Cys22 is the residue to find first on this target. With Cys19 it forms the paired-cysteine motif that HMA domains typically use to hold metal ions. The target here is an HMA domain-containing protein from the archaeon Euryarchaeota. Around the cysteines lie charged Asp18 and Lys25, and further along the surface is a greasy patch that includes Val61, Leu65, Val71, Val72 and the final residue, Met73.

The binder is an antibody Fv. H: marks its heavy chain and L: its light chain, while target residues carry no prefix. Numbering simply counts along each chain. The structures and the binding outcomes below all come from a structure prediction model; none has been measured.

Target sequence: MGIFSKTDRFEFNVTGMDCGGCESKLTSAVSSLNGVKSVEASATNGTVVVLAKGQTAHAIVESILGAGFNVVM

Starting binder: VH: QVQLQQPGAELVKPGTSMKLSCKASGYTFTKYQMHWVKQRPGQGLEWIGMIVIYYDYTKYNENFKSKATLTVDKSSSTAYMQFSSLTSEDSAVYYCVRISPDDYPKSPDGYYWGQGTTLTVSS VL: DIVLTQSPASLAVSLGQRATISCRASESLSDSGRSYLHWYQQKPGQPPKLLIFRVSNLVSGIPVRFSGSGSRTDFTLTINPVEADDVATYYCHQANGRSYTFGSGTKLEIK

A model of the two together, with the target as the first chain:
Amino acid sequence: MGIFSKTDRFEFNVTGMDCGGCESKLTSAVSSLNGVKSVEASATNGTVVVLAKGQTAHAIVESILGAGFNVVM
Amino acid sequence: QVQLQQPGAELVKPGTSMKLSCKASGYTFTKYQMHWVKQRPGQGLEWIGMIVIYYDYTKYNENFKSKATLTVDKSSSTAYMQFSSLTSEDSAVYYCVRISPDDYPKSPDGYYWGQGTTLTVSS
Amino acid sequence: DIVLTQSPASLAVSLGQRATISCRASESLSDSGRSYLHWYQQKPGQPPKLLIFRVSNLVSGIPVRFSGSGSRTDFTLTINPVEADDVATYYCHQANGRSYTFGSGTKLEIK
Repeated sequence: MGIFSKTDRFEFNVTGMDCGGCESKLTSAVSSLNGVKSVEASATNGTVVVLAKGQTAHAIVESILGAGFNVVM
Repeated sequence: QVQLQQPGAELVKPGTSMKLSCKASGYTFTKYQMHWVKQRPGQGLEWIGMIVIYYDYTKYNENFKSKATLTVDKSSSTAYMQFSSLTSEDSAVYYCVRISPDDYPKSPDGYYWGQGTTLTVSS
Repeated sequence: DIVLTQSPASLAVSLGQRATISCRASESLSDSGRSYLHWYQQKPGQPPKLLIFRVSNLVSGIPVRFSGSGSRTDFTLTINPVEADDVATYYCHQANGRSYTFGSGTKLEIK
């Protein structure tokens, strides 16, 4: 029974988090996707780490771009 | 240094398909986005679409979804735009544009434009 | 998509005078105090060249006689004084991650 069988970890390099509320804005956008368990956005490191079930890198990339940030890898 | 090499000109017949190339050098290809822009003679600039290379994520201007397919070959650091069935409306200059990791360019390196390919579709 | 409307479509200015080019967006470009509105210069046979990014930030190496201002939906590129090398077409451009659009262009000529 795979109730908690797999939570995928995604890591993105993200640019544009140059404001005081940017981490929160990005976190809110990605957290609204179905199955997202956690989002750790670091403006200092330019990284976003996402733990999610049933999500794809493409959907998360689309959400990050939609929030007004750039994904480069 | 950074270079985006595009063929200077291509002459093709209507109804064919073709693939325009943009060969990148002087930087780590997979760490950037590649964008494509169309400019018809004497007219303004139209954004076609983009690819986040590392993820093979593509996004298109709705007006170009049925016309263009964006791909990359990571091993050769080359971006491609493939046309479906060409018409005279496709005659234009096509630019590839590398966009830097910085989402607000502070220098000319922020957006790096190729020299453009002049595509002529003529019967 | 966000439509960028430039005015005027063409502009003739005497050397040494001020040129003012307007760009109006169909919806506000402000997002957390940031507006991703850029200005490009394009000369015939060349790709566009970035002049100003994020409304008012001058690209390194671009003359200080170019300046940008504005907010929300109304933006301005100012060239003062105009020099012969400024004969070109100017485009505003917005890139907000969701859409990427260019203004209709303004052709600057010396009269």

In the starting model, H:Tyr55 and H:Tyr57 cover much of the greasy patch, H:Gln33 hydrogen-bonds to the backbone of Val71, and L:Arg98 reaches Gly66. Each variant is compared with the parent, meaning the best design so far. Try to answer each question before reading on.

Q: The first swap is H:Y32H, in the first heavy-chain loop. H:Tyr32 only grazes the target's Val72. Would this be considered an affinity-maturing change?

A: No, predicted affinity stays flat, and the parent is kept. H:His32 has no lasting contact with the target. Little was touching here to begin with, which probably explains why little changes.

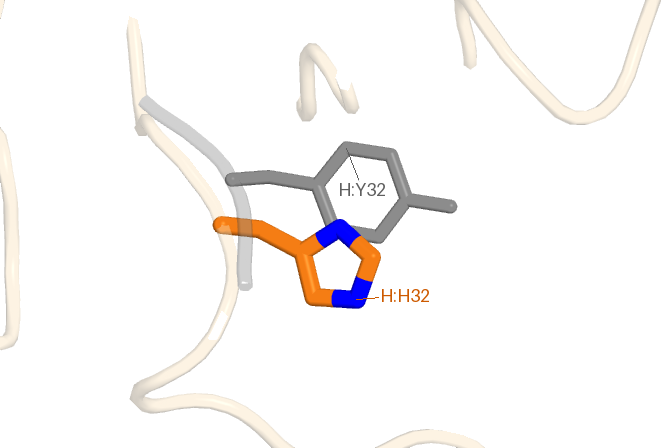
Close-up of H:Y32H, with the old side chain in gray and the new one in orange; no target residue (these would be blue) is close enough to be drawn. Only one of the repeated predictions is pictured each time, with dashes for its possible hydrogen bonds; the discussion ignores those that don't recur across predictions.

Q: Next is H:V52I, in the second heavy-chain loop, where H:Val52 rests against the target's Val72. Claim: this variant is predicted to bind better than the parent. Agree or disagree?

A: Agree, it is predicted to bind better, and H:Ile52 joins the parent. The isoleucine now sits against Val71, and H:Gln33 gains a hydrogen bond to the target's Asn70. A larger greasy side chain likely suits this valine-rich surface.

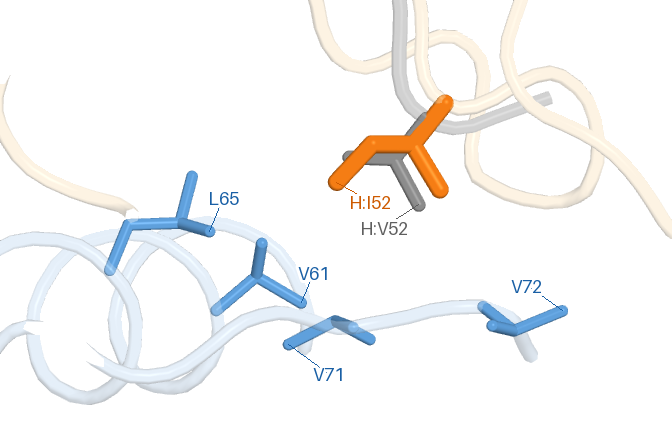
Close-up of H:V52I with target residues Val61, Leu65, Val71 and Val72.

Q: H:T58A trims a residue near the end of the same loop. H:Thr58 has no lasting contact with the target. How does the swap look for binding?

A: Unremarkable, with predicted binding unchanged, so the parent stays as it is. H:Ala58 makes no lasting contact either, which fits a position that contributes little directly.

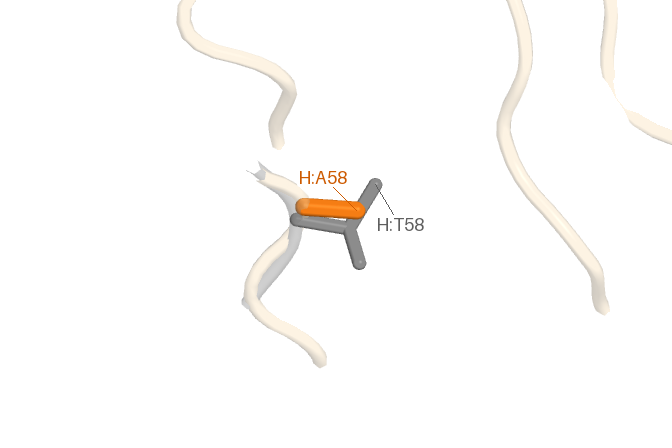
Close-up of H:T58A; no target residue is close enough to be drawn.

Q: Four swaps arrive together: H:Y54L, H:P101V, H:D103Y and L:Y36L. H:Tyr54 rests on Met73. H:Pro101 touches Asn70 and Val72, and its backbone hydrogen-bonds to Thr15. H:Asp103 hydrogen-bonds to the backbone of Gly16 but sits near the like-charged Asp18, to which L:Tyr36 hydrogen-bonds. Does predicted binding rise?

A: No, it falls sharply, and all four swaps are dropped. H:Leu54 still covers Met73 and H:Val101 still meets Asn70, but H:Tyr103 and L:Leu36 hold nothing on the target. The backbone hydrogen bond from H:Tyr55 to His58 goes too. Lost polar contacts may contribute, though the blame cannot be divided among the four.

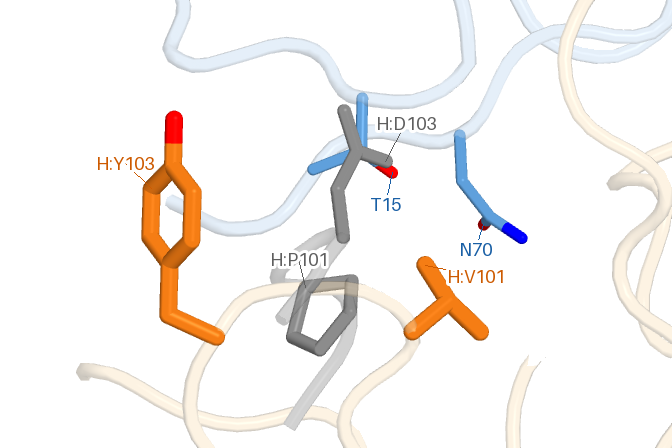
Close-up of H:D103Y and H:P101V with target residues Thr15 and Asn70, the old binder laid onto the new pose.

Q: H:Q33S shortens a side chain that hydrogen-bonds to both Asn70 and the backbone of Val71. Would this be considered an affinity-maturing change?

A: No, it is predicted to erode affinity, and H:Gln33 stays. H:Ser33 has no lasting contact with the target, and H:Tyr55 loses its contact with Val71. H:Met50 gains one with Leu65, evidently not enough to compensate. Serine is probably too short to replace the glutamine's hydrogen bonds.

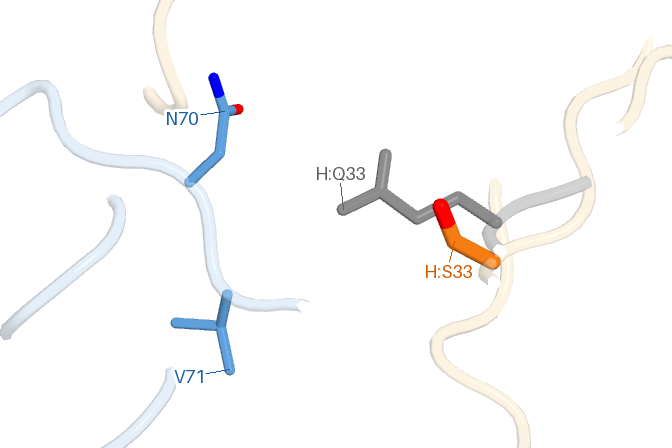
Close-up of H:Q33S with target residues Asn70 and Val71.

Q: On the light chain, L:S32E puts an acid where L:Ser32 lightly touches Cys19, Cys22 and Lys25. Claim: this variant is predicted to bind better than the parent. Agree or disagree?

A: Disagree; it is predicted to bind worse, and the serine is retained. Yet L:Glu32 settles against Cys19, and neighboring L:Asp31 gains a salt bridge with Lys25. The contacts do not explain the decline, a reminder that new contacts alone do not guarantee a better prediction.

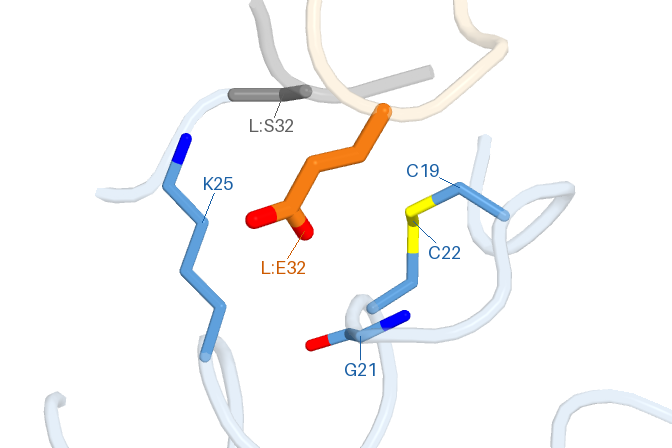
Close-up of L:S32E with target residues Cys19, Gly21, Cys22 and Lys25.

Q: H:Y55R alters a residue with many contacts. H:Tyr55 lies against Phe12, Ala57, Val61, Val71 and Met73, and its backbone hydrogen-bonds to His58. How does the swap look for binding?

A: Poor; predicted binding deteriorates badly, and the tyrosine remains. The model cannot place H:Arg55 reliably, so no new contacts can be read from it. A charged side chain is probably a bad match for such greasy surroundings.

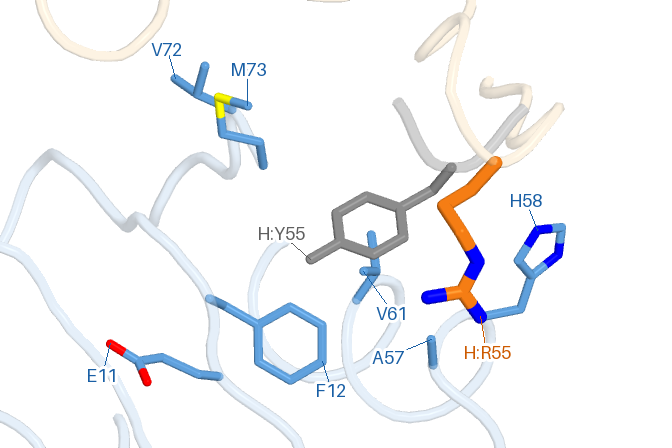
Close-up of H:Y55R with target residues Glu11, Phe12, Ala57, His58, Val61, Val72 and Met73, the variant laid onto the earlier design's pose.

Q: H:Y57F removes only a hydroxyl group. H:Tyr57 lies against His58, Val61, Glu62 and Leu65 on the target. Does predicted binding rise?

A: No, it stays flat, and the parent is unchanged. H:Phe57 touches the same four residues. The hydroxyl is probably not needed here.

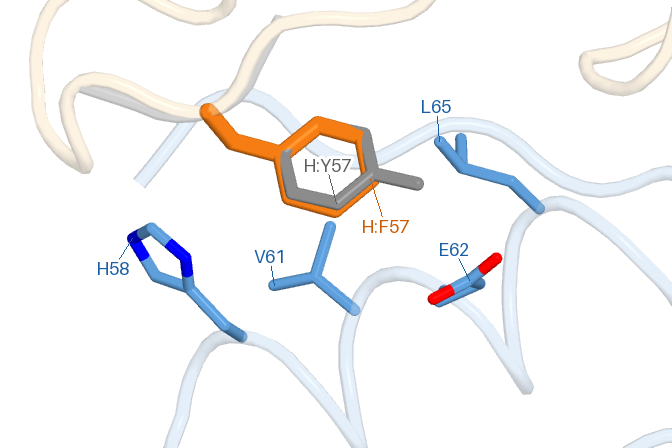
Close-up of H:Y57F with target residues His58, Val61, Glu62 and Leu65.

Q: This variant combines H:P101A, H:D102E, H:D103E and L:G33L. H:Pro101 touches Asn70 and Val72 and uses its backbone to hydrogen-bond to Thr15, which H:Asp102 brushes. H:Asp103 hydrogen-bonds to the backbone of Gly16, near Asp18. L:Gly33 lightly meets Asp18 and Cys19. Would the set be considered affinity-maturing?

A: No, it is predicted to erode affinity, and none of it is kept. H:Ala101 only skims Thr15 and Val72, and neither new glutamate has a lasting contact. L:Leu33 does press on Cys19, but L:Tyr36 loses its hydrogen bond to Asp18. The smaller alanine may cover less surface, but no single swap can be held responsible.

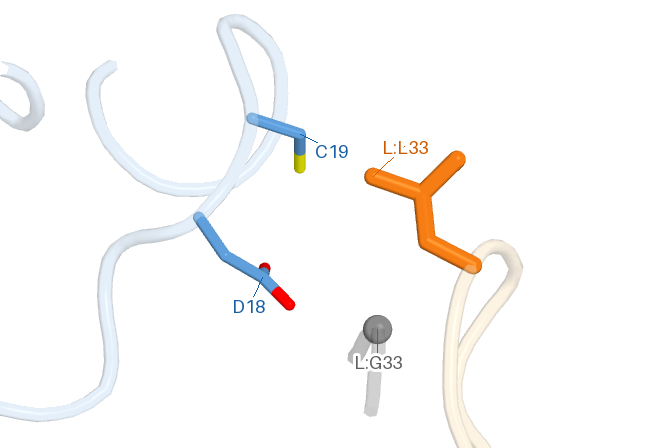
Close-up of L:G33L with target residues Asp18 and Cys19.

Q: Another set of four: H:Y57V, L:G33D, L:N96D and L:G97I. H:Tyr57 covers His58, Val61, Glu62 and Leu65. L:Gly33 lightly touches Asp18 and Cys19, L:Asn96 has no lasting contact, and L:Gly97 brushes Leu65, Gly68 and Phe69. Claim: this variant is predicted to bind better than the parent. Agree or disagree?

A: Disagree; it is predicted to be about equal, and the parent carries on without these swaps. H:Val57 keeps all four contacts, and L:Ile97 now rests on Gly68, Phe69 and Asn70. L:Asp33 and L:Asp96 hold nothing. Elsewhere, the H:Pro101 backbone bond to Thr15, the L:Tyr36 bond to Asp18 and the L:Arg98 contact with Gly66 disappear. Gains and losses may cancel out.

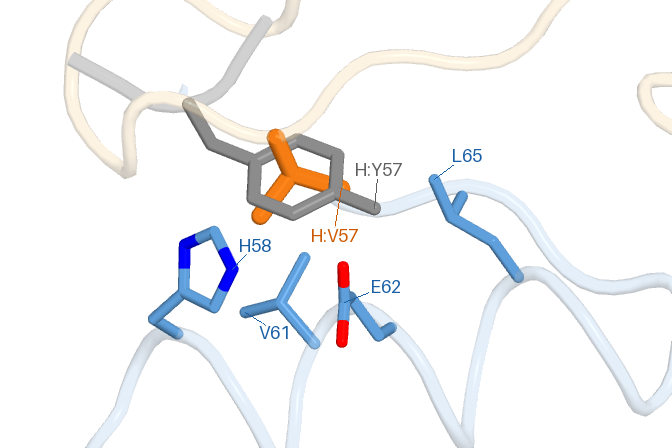
Close-up of H:Y57V with target residues His58, Val61, Glu62 and Leu65.

Q: Now H:Y54R, H:D102E, H:D103Q and L:Y36N come together. H:Tyr54 rests on Met73, H:Asp102 grazes Thr15, H:Asp103 hydrogen-bonds to the backbone of Gly16 close to Asp18, and L:Tyr36 hydrogen-bonds to Asp18. How does the set look for binding?

A: Poor; predicted binding drops steeply, and the parent is untouched. H:Arg54 still lies on Met73, H:Glu102 still grazes Thr15, and H:Gln103 now contacts Thr15. L:Asn36 reaches nothing, and H:Tyr55 loses its backbone bond to His58. Losing the bond to Asp18 may matter, but the swaps cannot be separated.

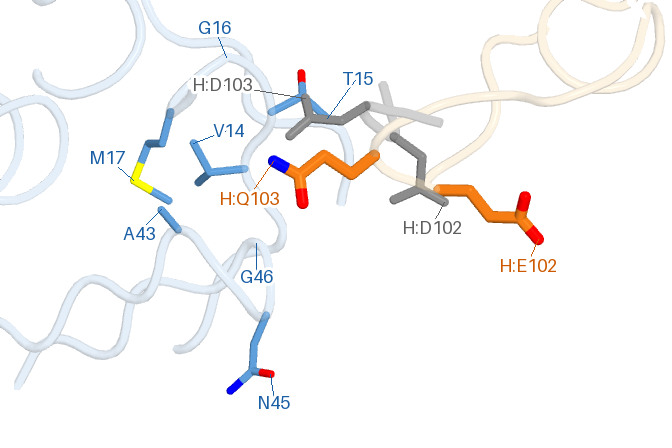
Close-up of H:D103Q and H:D102E with target residues Val14, Thr15, Gly16, Met17, Ala43, Asn45 and Gly46, the old binder laid onto the new pose.

Q: H:P101E tests the third heavy-chain loop with a single swap. H:Pro101 touches Asn70 and Val72, and its backbone hydrogen-bonds to Thr15. Does predicted binding rise?

A: No, it falls a long way, and the proline is kept. H:Glu101 still meets Val72, but the contact with Asn70 and the bond to Thr15 are gone. A charged side chain is likely a poor partner for a valine.

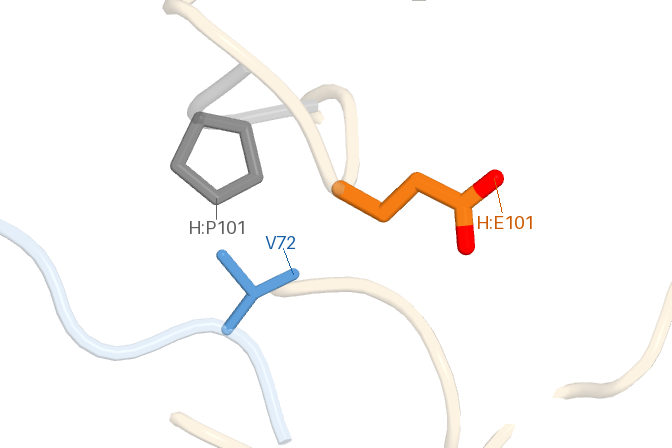
Close-up of H:P101E with target residue Val72, the old binder laid onto the new pose.

Q: H:I52N returns to the second heavy-chain loop, where the parent's H:Ile52 rests against Val71. Would this be considered an affinity-maturing change?

A: No, it is predicted to erode affinity severely, and the isoleucine stays. The model gives H:Asn52 no dependable position. Polar asparagine probably cannot replace a greasy side chain among these valines.

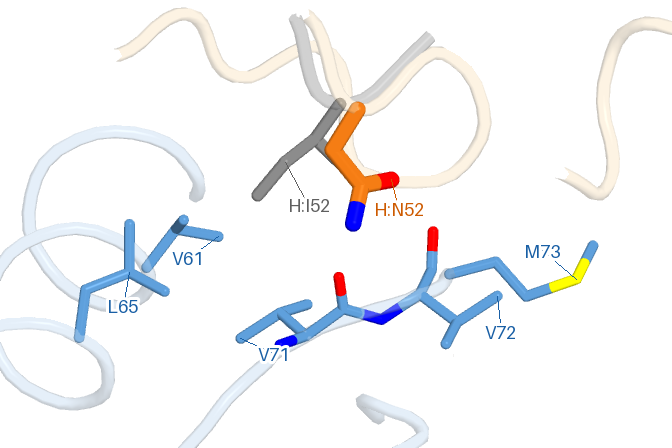
Close-up of H:I52N with target residues Val61, Leu65, Val71, Val72 and Met73, the variant laid onto the earlier design's pose.

Q: L:N96S makes a small change in the third light-chain loop, where L:Asn96 has no lasting contact with the target. Claim: this variant is predicted to bind better than the parent. Agree or disagree?

A: Agree, it is predicted to bind better, and L:Ser96 enters the parent. The serine only skims Gly68. That faint touch hardly explains the gain, so the cause remains open.

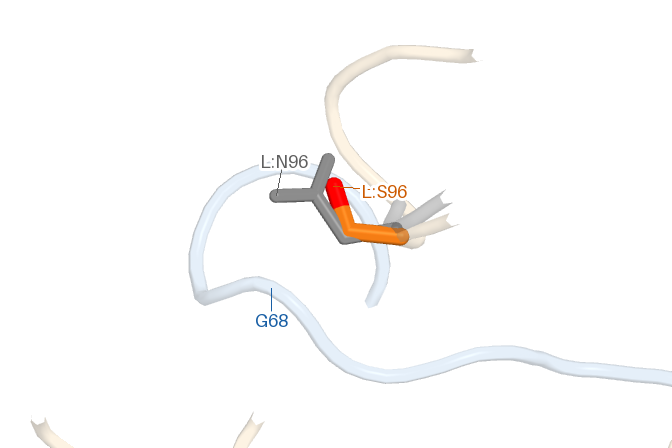
Close-up of L:N96S with target residue Gly68.

Q: One position along, L:G97N adds a side chain where L:Gly97 lightly touches Leu65, Gly68 and Phe69. How does the swap look for binding?

A: Poor; predicted binding deteriorates, and the glycine is retained. L:Asn97 still brushes Leu65 and Gly68 but not Phe69, and neighboring L:Arg98 loses a backbone-to-backbone hydrogen bond with Leu65. That lost bond may contribute.

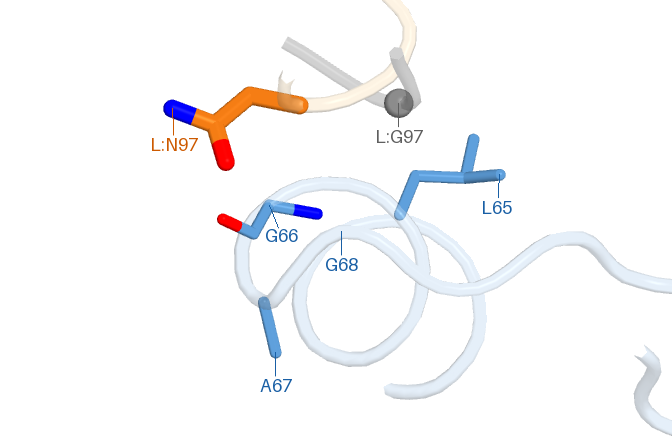
Close-up of L:G97N with target residues Leu65, Gly66, Ala67 and Gly68, the old binder laid onto the new pose.

Q: H:Y32L revisits the first heavy-chain loop. In the current parent, H:Tyr32 has no lasting contact with the target. Does predicted binding rise?

A: No, it falls, and the tyrosine stays. H:Leu32 makes no lasting contact either, but H:Tyr55 loses its backbone bond to His58, and L:Arg34 ends up near the like-charged Lys25. Since histidine was tolerated here, an aromatic ring may help indirectly, by supporting the loop.

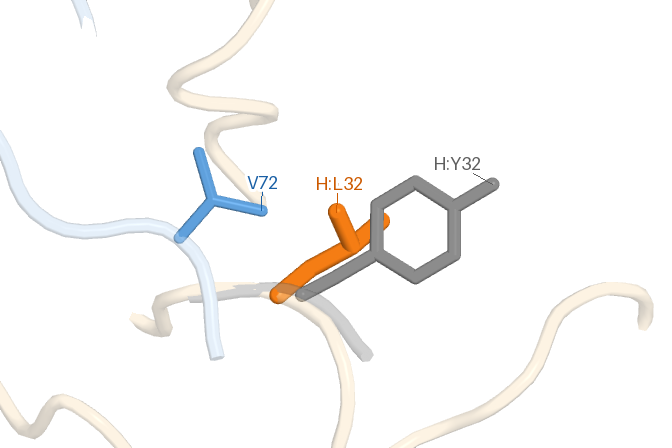
Close-up of H:Y32L with target residue Val72.

Q: Four swaps again: H:Y54E, H:Y55T, H:D102S and L:R34K. H:Tyr54 rests on Met73. H:Tyr55 covers Phe12, Ala57, Val61, Val71 and Met73, with hydrogen bonds to His58 and the backbone of Met73. H:Asp102 lies against Thr15. L:Arg34 touches Gly16 and Phe69 and hydrogen-bonds to the backbone of Gly68. Would the set be considered affinity-maturing?

A: No, it is predicted to erode affinity drastically, and the parent keeps all four original residues. None of the new side chains can be placed with confidence. Small H:Thr55 probably cannot cover what the tyrosine did, though the other three swaps may share the blame.

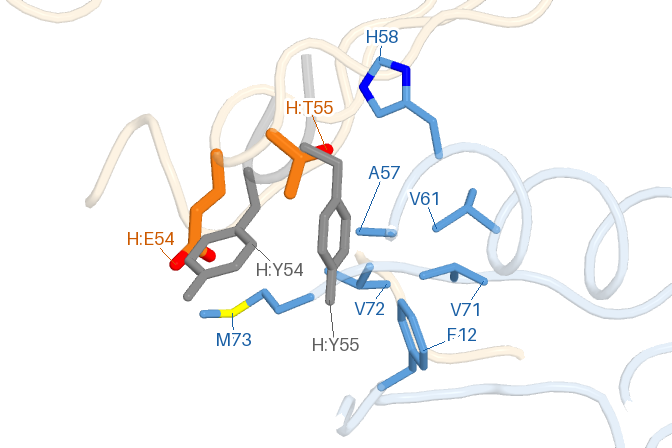
Close-up of H:Y55T and H:Y54E with target residues Phe12, Ala57, His58, Val61, Val71, Val72 and Met73, the variant laid onto the earlier design's pose.

Q: This variant joins H:Y55W, H:T58A, H:S100N and L:S32F. H:Tyr55 has the broad contacts just described, H:Thr58 and H:Ser100 have no lasting ones, and L:Ser32 hydrogen-bonds to Lys25. Claim: it is predicted to bind better than the parent. Agree or disagree?

A: Agree, it is predicted to bind better, and all four swaps are adopted. H:Trp55 keeps both hydrogen bonds and every contact except Val71. L:Phe32 spreads over Cys19, Cys22 and Lys25, H:Asn100 skims Val72, and H:Ala58 remains idle. The L:Arg98 backbone bond to Leu65 is lost, so it is evidently not indispensable. Larger aromatic surfaces plausibly help, but the gain belongs to the set.

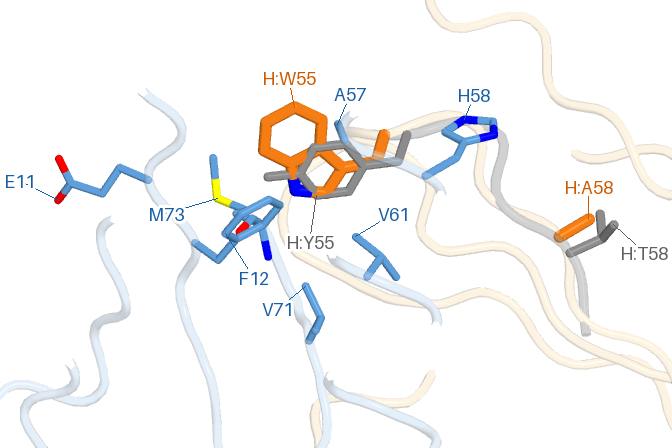
Close-up of H:Y55W and H:T58A with target residues Glu11, Phe12, Ala57, His58, Val61, Val71 and Met73.

That last variant is the best design overall, and it is predicted to bind far better than the starting binder. It carries H:V52I, H:Y55W, H:T58A, H:S100N, L:S32F and L:N96S.

Final binder: VH: QVQLQQPGAELVKPGTSMKLSCKASGYTFTKYQMHWVKQRPGQGLEWIGMIIIYWDYAKYNENFKSKATLTVDKSSSTAYMQFSSLTSEDSAVYYCVRINPDDYPKSPDGYYWGQGTTLTVSS VL: DIVLTQSPASLAVSLGQRATISCRASESLSDFGRSYLHWYQQKPGQPPKLLIFRVSNLVSGIPVRFSGSGSRTDFTLTINPVEADDVATYYCHQASGRSYTFGSGTKLEIK

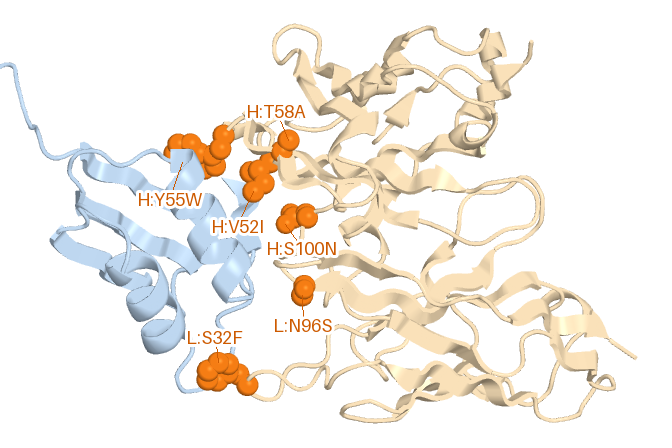
The whole final complex, with the target in pale blue, the binder in pale orange, and the side chains that differ from the start as orange spheres.

What does this target want from a binder? On its greasy patch, the predictions favor a broad aromatic residue at H:55. Tyrosine works, tryptophan appears in the best design, and arginine alone is very damaging. At H:52 they favor a greasy side chain, isoleucine over valine, and reject asparagine. H:57 is more forgiving: phenylalanine matches tyrosine, and valine keeps the same contacts within a set that breaks even.

Near Asn70 and Val71, keep H:Gln33, whose hydrogen bonds serine does not replace. Keep H:Pro101 as well, and above all avoid glutamate there; valine and alanine appear only in losing sets. H:32 seems to prefer an aromatic ring, even without direct contact.

By the cysteines, avoid glutamate at L:32. Phenylalanine covers the site well, though its own share of the gain is unproven. L:Tyr36 and L:Arg34 both engage Asp18 in the final model, so they are sensible to keep, but their replacements were tried only in mixed sets. The same caution applies to H:Tyr54, H:Asp102 and H:Asp103. In the third light-chain loop, serine is favored at L:96, and asparagine is best avoided at L:97.